The target was a small heat shock protein of the hsp20 family from Thermoproteaceae.

Target sequence: MSQDLIEEIRRTFDELSKAIQKTVEDVVRTTTSTVRKITVEQGINIKEQGDDAIIEIDMPGLEPGDISLFVSKEGDYVKAEGARGERKYSKKVFLPFKIEPSTVKASYKNGVLTLTAKKSKPQEIQIKVE

Starting nanobody (both chains numbered sequentially, without an antibody scheme): QVQLQESGGGLEQAGDSLRLSCAASGLTLSGYFMGWFRQAPGKEREFVAYIPGRSGSTYYTNSVKGRFTISRDNAKNTVYLQMNSLKPEDTAVYYCARADDIPVPGNPNNYDYWGQGTQVTVSS

Here is the predicted structure of the unmutated complex.
């Protein structure tokens, strides 16, 4: 009786733990998918590969000379502006990671502005120990 | 020989105005992104002004906004920096630069051609 009860309690906690983990994973997956869908609908695609980042921004109907590109000092967003005739774009793209601003390069082809950059490494600050 | 050459620098008093020119030979400026940078002694080169290749907005570092104006004359293959209300803090060597591709305006690594510089000195 007490051995059977202990084992049933343990099994119940194991099942609860698995259910909680599955629920957390489902919430994370759903949230990630929703954010990705919104980003694609706005004509923005963010890719990561190792230390590299690629950011694609749909800005059709311009020439490269019509586009101005900005990167925040912290590397946590990029901003692209462009205009030609009545077409106007102002895209501010917050990144899920930081990039090193000095490594940003950009090109424009087939209506898409493509940025490449290196992701920032965590910064360390020496803390004085009293 | 392909080159950018700044001119128009000199010694000015605070409050005066000065226009810098950036002329190119063997190199087209029309349709290209241009920037002005400056470097004071013992300091890093800093961004001053940017003009896009075709349409779009000019941009300026905060300390010169409202006082400096970048412009271009494509027929003369020349870019200008009009500097009004000069301050001693504007003392520096001024460089123009051309980017082949879309630059981040304040990132000197995105510019492919640089001039030799022209000295601007502003006395109090």
């Amino acid at each position: 009786m007490s051995q059977d009860l202990i084992e049933e309690i343990r099994r119940t906690f194991d099942e609860l733990s698995k259910a909680i983990q599955k629920t957390v994973e489902d919430v994370v997956r759903t949230t990630t998918s929703t954010v990705r869908k919104i980003t694609v609908e706005q004509g923005i695609n963010i890719k990561e590969q190792g230390d590299d980042a690629i950011i694609e921004i749909d800005m059709p109907g311009l020439e490269p000379g019509d586009i101005s590109l900005f990167v925040s000092k912290e590397g946590d967003y990029v901003k692209a502006e462009g205009a030609r005739g009545e077409r106007k774009y102002s895209k501010k793209v917050f990144l899920p990671f930081k990039i090193e601003p000095s490594t940003v390069k950009a090109s424009y082809k087939n209506g898409v502005l493509t940025l490449t950059a290196k992701k920032s490494k965590p910064q360390e600050i020496q803390i004085k120990v009293e | 020989q392909v080159q950018l050459q700044e001119s128009g620098g000199g010694l000015e008093q605070a409050g005066d105005s000065l226009r810098l020119s950036c002329a190119a030979s063997g190199l087209t400026l029309s349709g290209y992104f241009m920037g002005w940078f400056r470097q004071a002694p013992g300091k890093e080169r800093e961004f001053v002004a940017y003009i896009p290749g075709r349409s779009g907005s000019t941009y300026y570092t905060n300390s010169v906004k409202g006082r400096f104006t970048i412009s271009r004359d494509n027929a003369k293959n020349t870019v200008y920096l009009q500097m009004n209300s000069l301050k001693p803090e504007d003392t520096a060597v001024y460089y123009c630069a051309r980017a082949d591709d879309i630059p981040v305006p304040g990132n000197p690594n995105n510019y492919d051609y640089w001039g030799q510089g022209t000295q601007v000195t502003v006395s109090s």

All structures and binding outcomes described here were computed, not measured.

## Step 1: F33H and N110Q

The binder's F33, in CDR1, packed against target P64 and G65, while N110, in CDR3, hydrogen-bonded to the backbone of target V104. With both mutated, the modelled interface improved greatly, and this variant became the parent sequence.

H33 stayed against G65 and added hydrogen bonds to the backbone of P64 and I67. Q110 kept the bond to V104, although binder N107 lost its bond to target P101. A ring able to satisfy exposed backbone groups may suit this site better than a nonpolar one, but the two mutations were not separated.

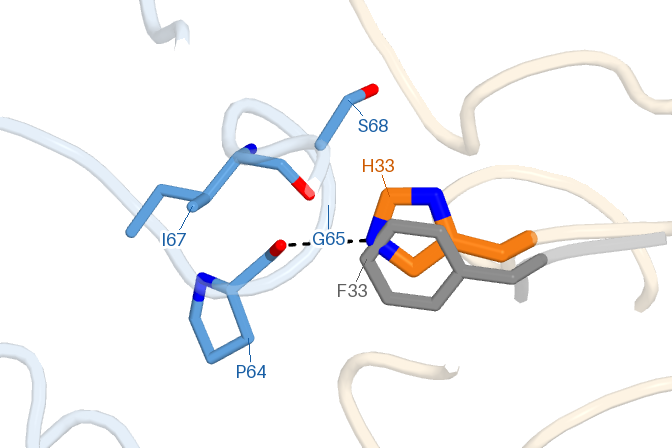
F33H beside target P64, G65, I67 and S68, with the old side chain gray, the new one orange and target residues blue. Dashes in these pictures mark polar contacts in a single prediction; the description keeps to bonds found in a majority of the models.

## Step 2: P105G

P105, in the binder's CDR3, rested on target F70. Replacing it with glycine made the modelled interface deteriorate sharply.

G105 formed a backbone hydrogen bond with target L69, as glycine has the amide hydrogen that proline lacks, but no longer packed on F70. The missing side chain and a more flexible loop probably outweighed the new bond.

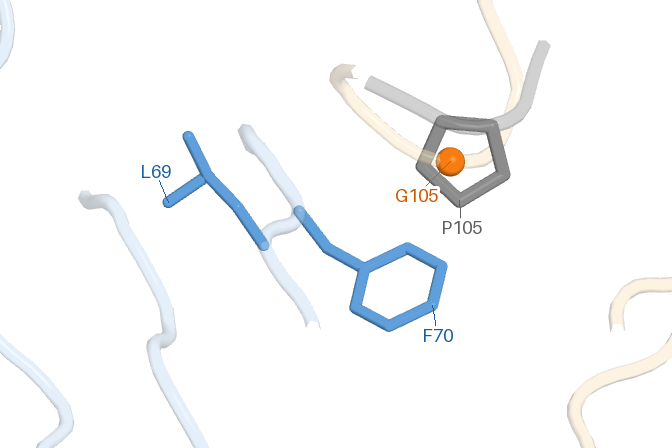
P105G with target L69 and F70.

## Step 3: N107I and N109G

In CDR3, N107 hydrogen-bonded to the backbone of target S102, and N109 had no steady target contact. The modelled interface improved, and both mutations joined the parent sequence.

I107 traded the hydrogen bond for packing on target P101 and S102, while G109 also made no steady contact. Binder R54 gained a salt bridge to target D66. Covering the nonpolar proline ring was a plausible benefit, though glycine may also have eased the loop's turn.

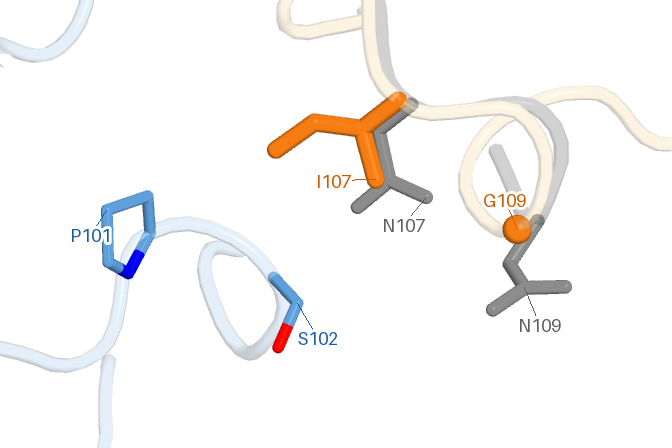
N107I and N109G with target P101 and S102.

## Step 4: P103I

The binder's P103, in CDR3, only grazed target L69. Isoleucine there caused a large deterioration in the modelled interface.

I103 was just as peripheral. Binder I102 gained contact with target A106, and I107 lost target P101. These shifts hardly explained the result; proline may have been holding CDR3 in shape.

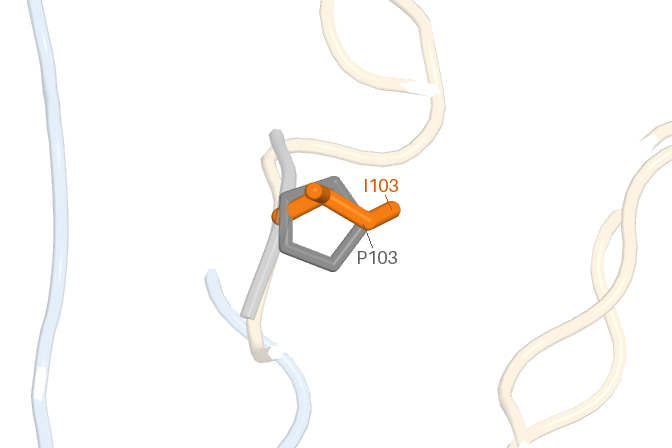
P103I, with no target residue near enough to be drawn.

## Step 5: S55N and I102M

S55, in CDR2, hydrogen-bonded to target D66 and the backbone of A83. I102, in CDR3, packed on target P64 and I67. The modelled interface deteriorated markedly when both were replaced.

N55 kept serine's bonds, and M102 reached further, adding target L69, A106, S107, Y108 and L113. However, binder R54 lost its salt bridge to D66, and binder V104 lost L69. The longer side chains may have displaced their neighbours, so wider contact did not mean a better fit.

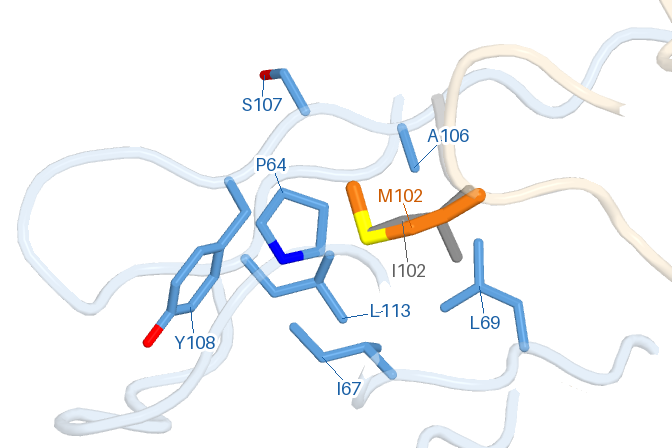
I102M among target P64, I67, L69, A106, S107, Y108 and L113.

## Step 6: R54K and Y59L

R54, in CDR2, formed salt bridges with target E63 and D66 and a backbone hydrogen bond with G65, while lying near the like-charged R84. Binder Y59 packed on target F70. The modelled interface was essentially unchanged, and the parent sequence was kept.

K54 retained the E63 bridge and the G65 bond but lost D66. L59 only brushed F70, and binder P105 also lost its packing there. Keeping the positive charge may have been enough, and the tyrosine ring appeared dispensable in this combination.

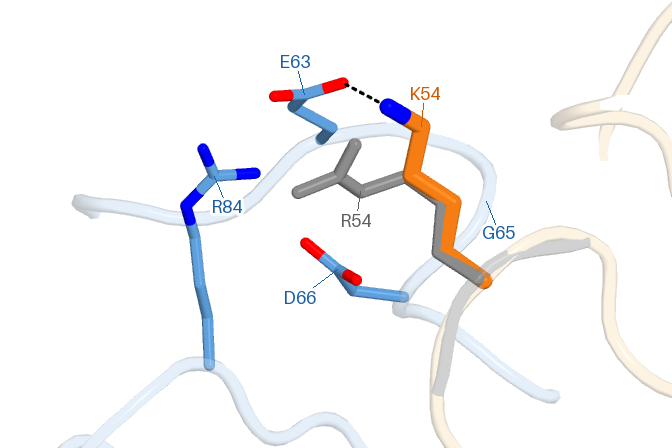
R54K with target E63, G65, D66 and R84.

## Step 7: G53D and Y59L

The backbone of G53, in CDR2, hydrogen-bonded to that of target G65, and Y59 lay against target F70. This pair of mutations left the modelled interface severely deteriorated.

The binder could not be placed reliably. Since Y59L had been tolerated alongside R54K, D53 was the likelier cause. It would add bulk at a close backbone contact and negative charge near the target's acidic E63 and D66.

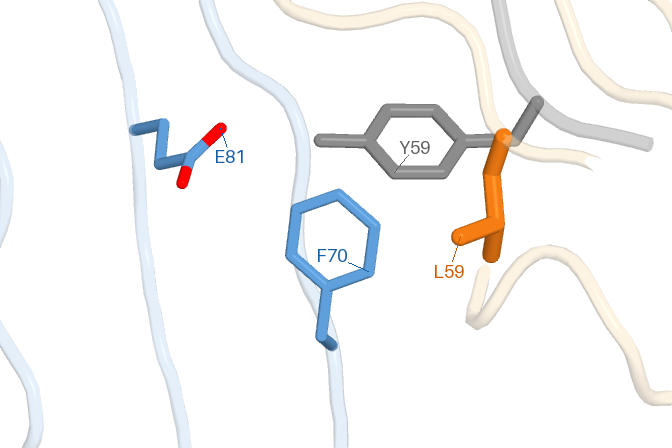
Y59L with target F70 and E81.

## Step 8: H33N and S55T

Binder H33 bonded to the backbone of target P64 and I67 and packed on G65, while S55 bonded to target D66 and A83. A steep deterioration of the modelled interface followed.

The predicted pose was too uncertain to yield contacts. Both replacements could still hydrogen-bond, so shape may have mattered: asparagine lacks histidine's ring, and threonine adds a branch beside the hydroxyl.

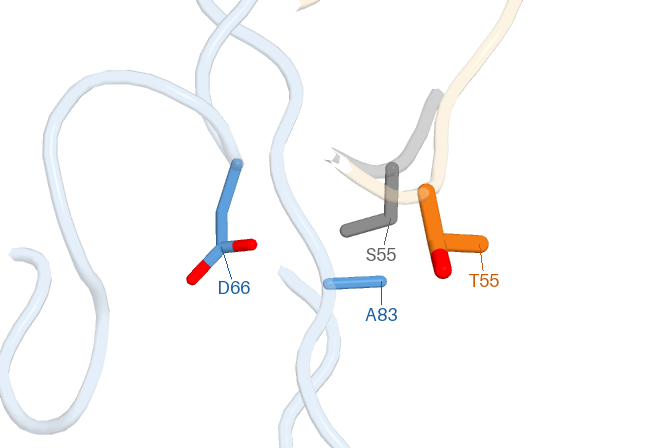
S55T with target D66 and A83.

## Step 9: G31S and G53A

G31, in CDR1, lay at the edge of contact with target G65, the backbone partner of binder G53. With both glycines replaced, the modelled interface deteriorated substantially.

S31 made no steady contact. A53 packed on G65 but lost the backbone bond, and binder S55 lost its bond to target D66. Even a methyl group may have prevented CDR2 from approaching closely, although G31S could have contributed.

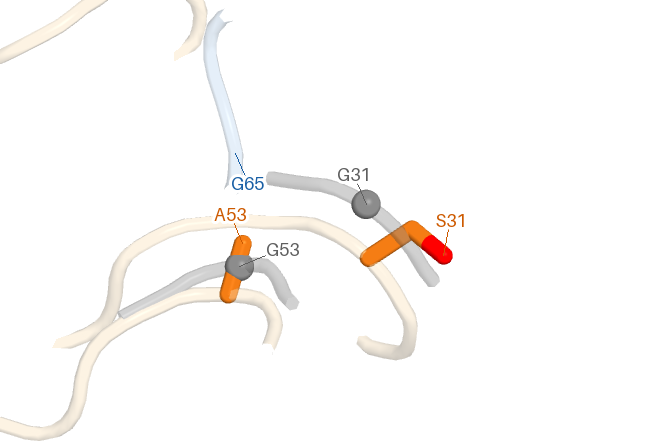
G53A and G31S with target G65.

## Step 10: Y59N and I102D

Binder Y59 covered target F70, and I102 packed on target P64 and I67. Making both polar led the modelled interface to deteriorate heavily.

No dependable pose emerged. Both mutations removed nonpolar packing, and aspartate at 102 would probably have to shed its water in a largely hydrophobic patch, a costly place for a charge.

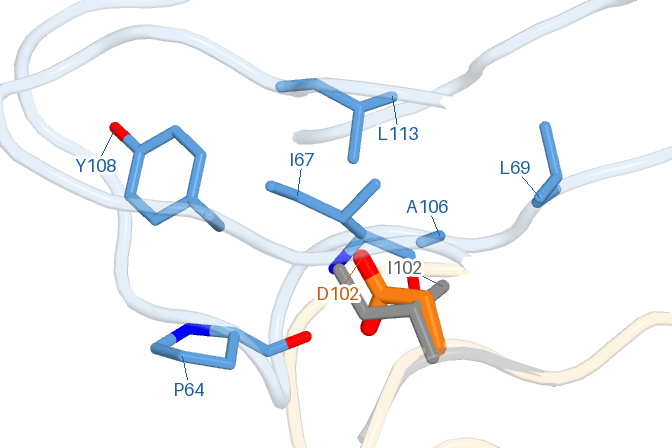
I102D, laid onto the earlier design's pose, among target P64, I67, L69, A106, Y108 and L113.

## Step 11: H33F and I107N

These mutations restored starting residues at H33, which bonded to the backbone of target P64 and I67, and at I107, which packed on target P101 and S102. The modelled interface deteriorated by a wide margin.

The binder had no well-defined placement. G109 and Q110 were still present, which suggested that the earlier gains depended on H33, I107 or both.

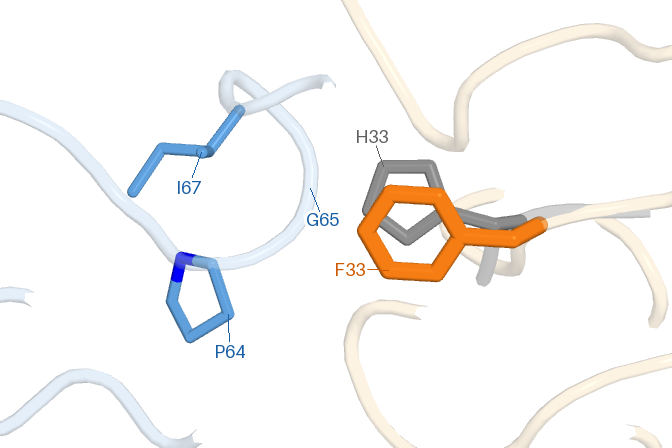
H33F with target P64, G65 and I67.

## Step 12: P105V

Binder P105, which packed on target F70, was changed to valine. The modelled interface improved, and V105 was carried into the parent sequence.

V105 both packed on F70 and formed a backbone hydrogen bond with target L69. Binder V104 also reached F70, Q110 added a bond to the backbone of target S102, and S55 exchanged its A83 bond for another with D66. Glycine had made the same L69 bond, so valine's advantage probably lay in also supplying a nonpolar side chain that favors an extended backbone beside the target's strand.

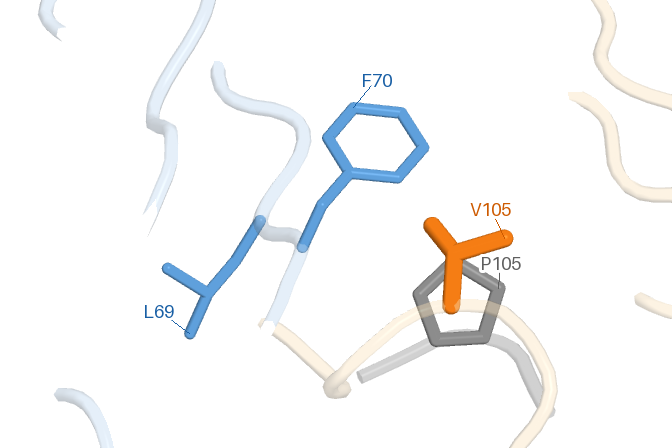
P105V with target L69 and F70.

## Step 13: R54P and V104F

Binder R54 paired with target E63 and D66 and bonded to the G65 backbone. The binder's V104 packed on target L69, F70, V71 and V104. Here the modelled interface deteriorated strongly.

F104 extended to target V78 and L115, but P54 kept only packing on G65, and binder H33 lost its bond to target I67. Losing the salt bridges and backbone bond was a likely cost, which may have masked any effect of the larger ring.

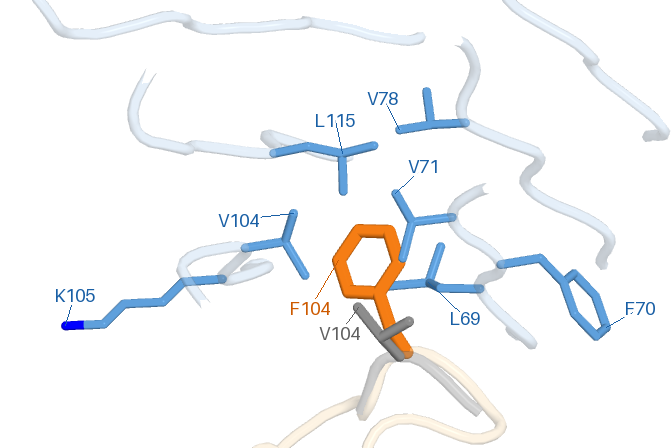
V104F among target L69, F70, V71, V78, V104, K105 and L115.

## Step 14: G53L and R54E

Binder G53 and R54 both made backbone bonds to target G65, and R54 also bridged to E63 and D66. The result was a major deterioration of the modelled interface.

L53 packed on G65 without the bond, as alanine had. E54 kept its backbone bond and paired with target R84, but lost the original salt bridges and sat near the like-charged D66. Crowding at 53 and the reversed charge could each have been responsible.

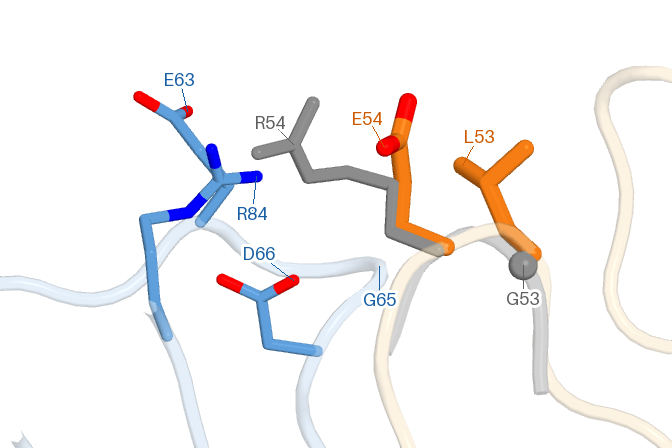
R54E and G53L with target E63, G65, D66 and R84.

## Step 15: P103E

Binder P103, which made only marginal contact with target L69, became glutamate. The modelled interface deteriorated drastically.

The prediction did not settle on a trustworthy pose. A charge near L69 may have been unfavorable, but nonpolar isoleucine had also fared badly, pointing to a role for proline in shaping the loop.

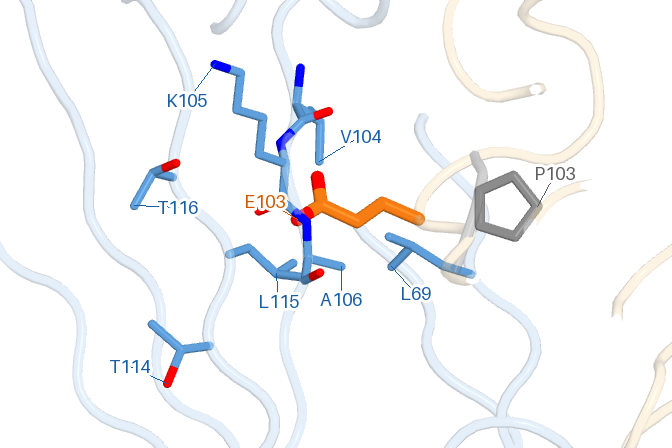
P103E, laid onto the earlier design's pose, near target L69, V104, K105, A106 and L115.

## Step 16: Y50T and P52L

In CDR2, Y50 packed on and hydrogen-bonded to target S68, while P52 lightly touched target G65 and S68. The modelled interface deteriorated.

T50 had no steady contact. L52 packed on S68 and binder Y59 took over hydrogen bonding to it, but S55 lost its bonds to target D66. The rearrangement seemed to compensate only partly for the missing tyrosine and proline.

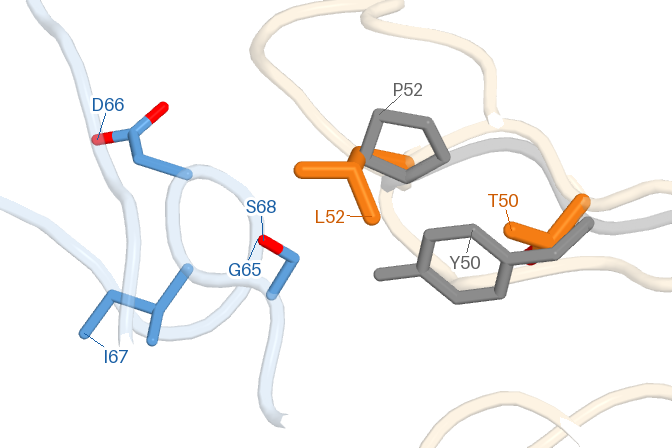
P52L and Y50T with target G65, D66, I67 and S68.

## Step 17: H33R and D101Y

Binder H33 bonded to the backbone of target P64 and I67, and D101, in CDR3, scarcely reached target A106. With these larger residues, the modelled interface deteriorated considerably.

R33 kept histidine's contacts, and Y101 packed on target F13 and P64 and bonded to the Y108 backbone. However, binder G53 and R54 both lost their backbone bonds to target G65. The added bulk may have pushed CDR2 out of position.

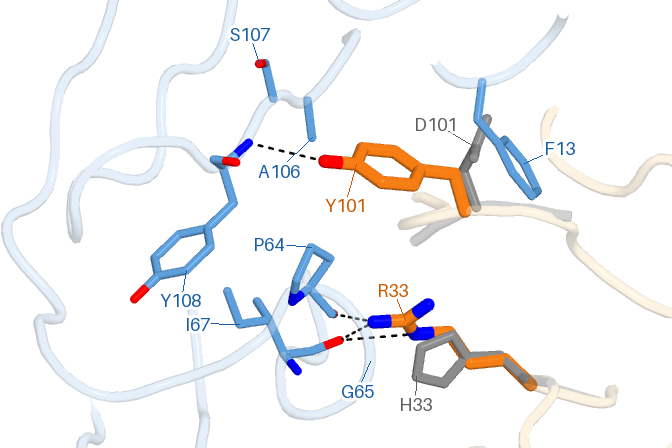
H33R and D101Y, with the old binder laid onto the new pose, near target F13, P64, G65, I67 and Y108.

## Final design and the target's preferences

The best design came from step 12 and carried F33H, P105V, N107I, N109G and N110Q. Its modelled interface was greatly improved over the start, and its pose was confidently predicted.

Final sequence: QVQLQESGGGLEQAGDSLRLSCAASGLTLSGYHMGWFRQAPGKEREFVAYIPGRSGSTYYTNSVKGRFTISRDNAKNTVYLQMNSLKPEDTAVYYCARADDIPVVGIPGQYDYWGQGTQVTVSS

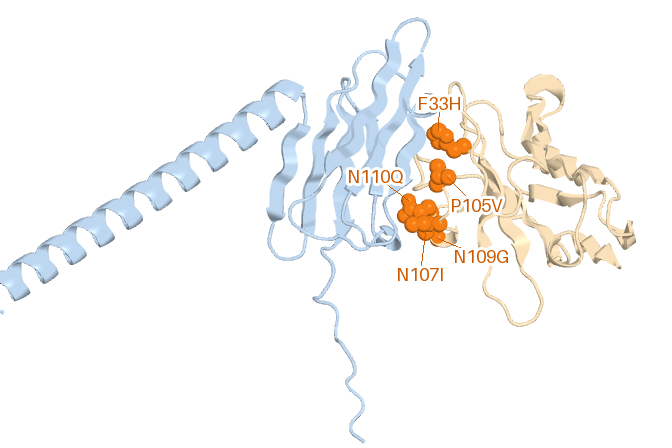
The final complex, with the target pale blue, the binder pale orange and side chains that differ from the start as orange spheres.

Around target E63 to S68, the predictions favored a close, polar fit. They preferred histidine at binder position 33 for backbone hydrogen bonds, glycine at 53 against G65, and arginine or lysine at 54 facing the acidic residues. Small S55 served target D66, and Y50 served S68.

For CDR3, they favored compact nonpolar side chains: I102 on target P64, I67 and A106, V104 and V105 along the L69 to V71 strand, and I107 on target P101 and S102. P103 appeared to support the loop, while Q110 bonded to the target backbone. Only the gain from P105V was isolated, as the other retained mutations came in pairs.

The predictions argued against any side chain at 53, loss of positive charge at 54, a charge at 102, replacement of P103 and glycine at 105. They also disfavored variants whose bulkier residues reached new target surface at the expense of existing backbone bonds and salt bridges.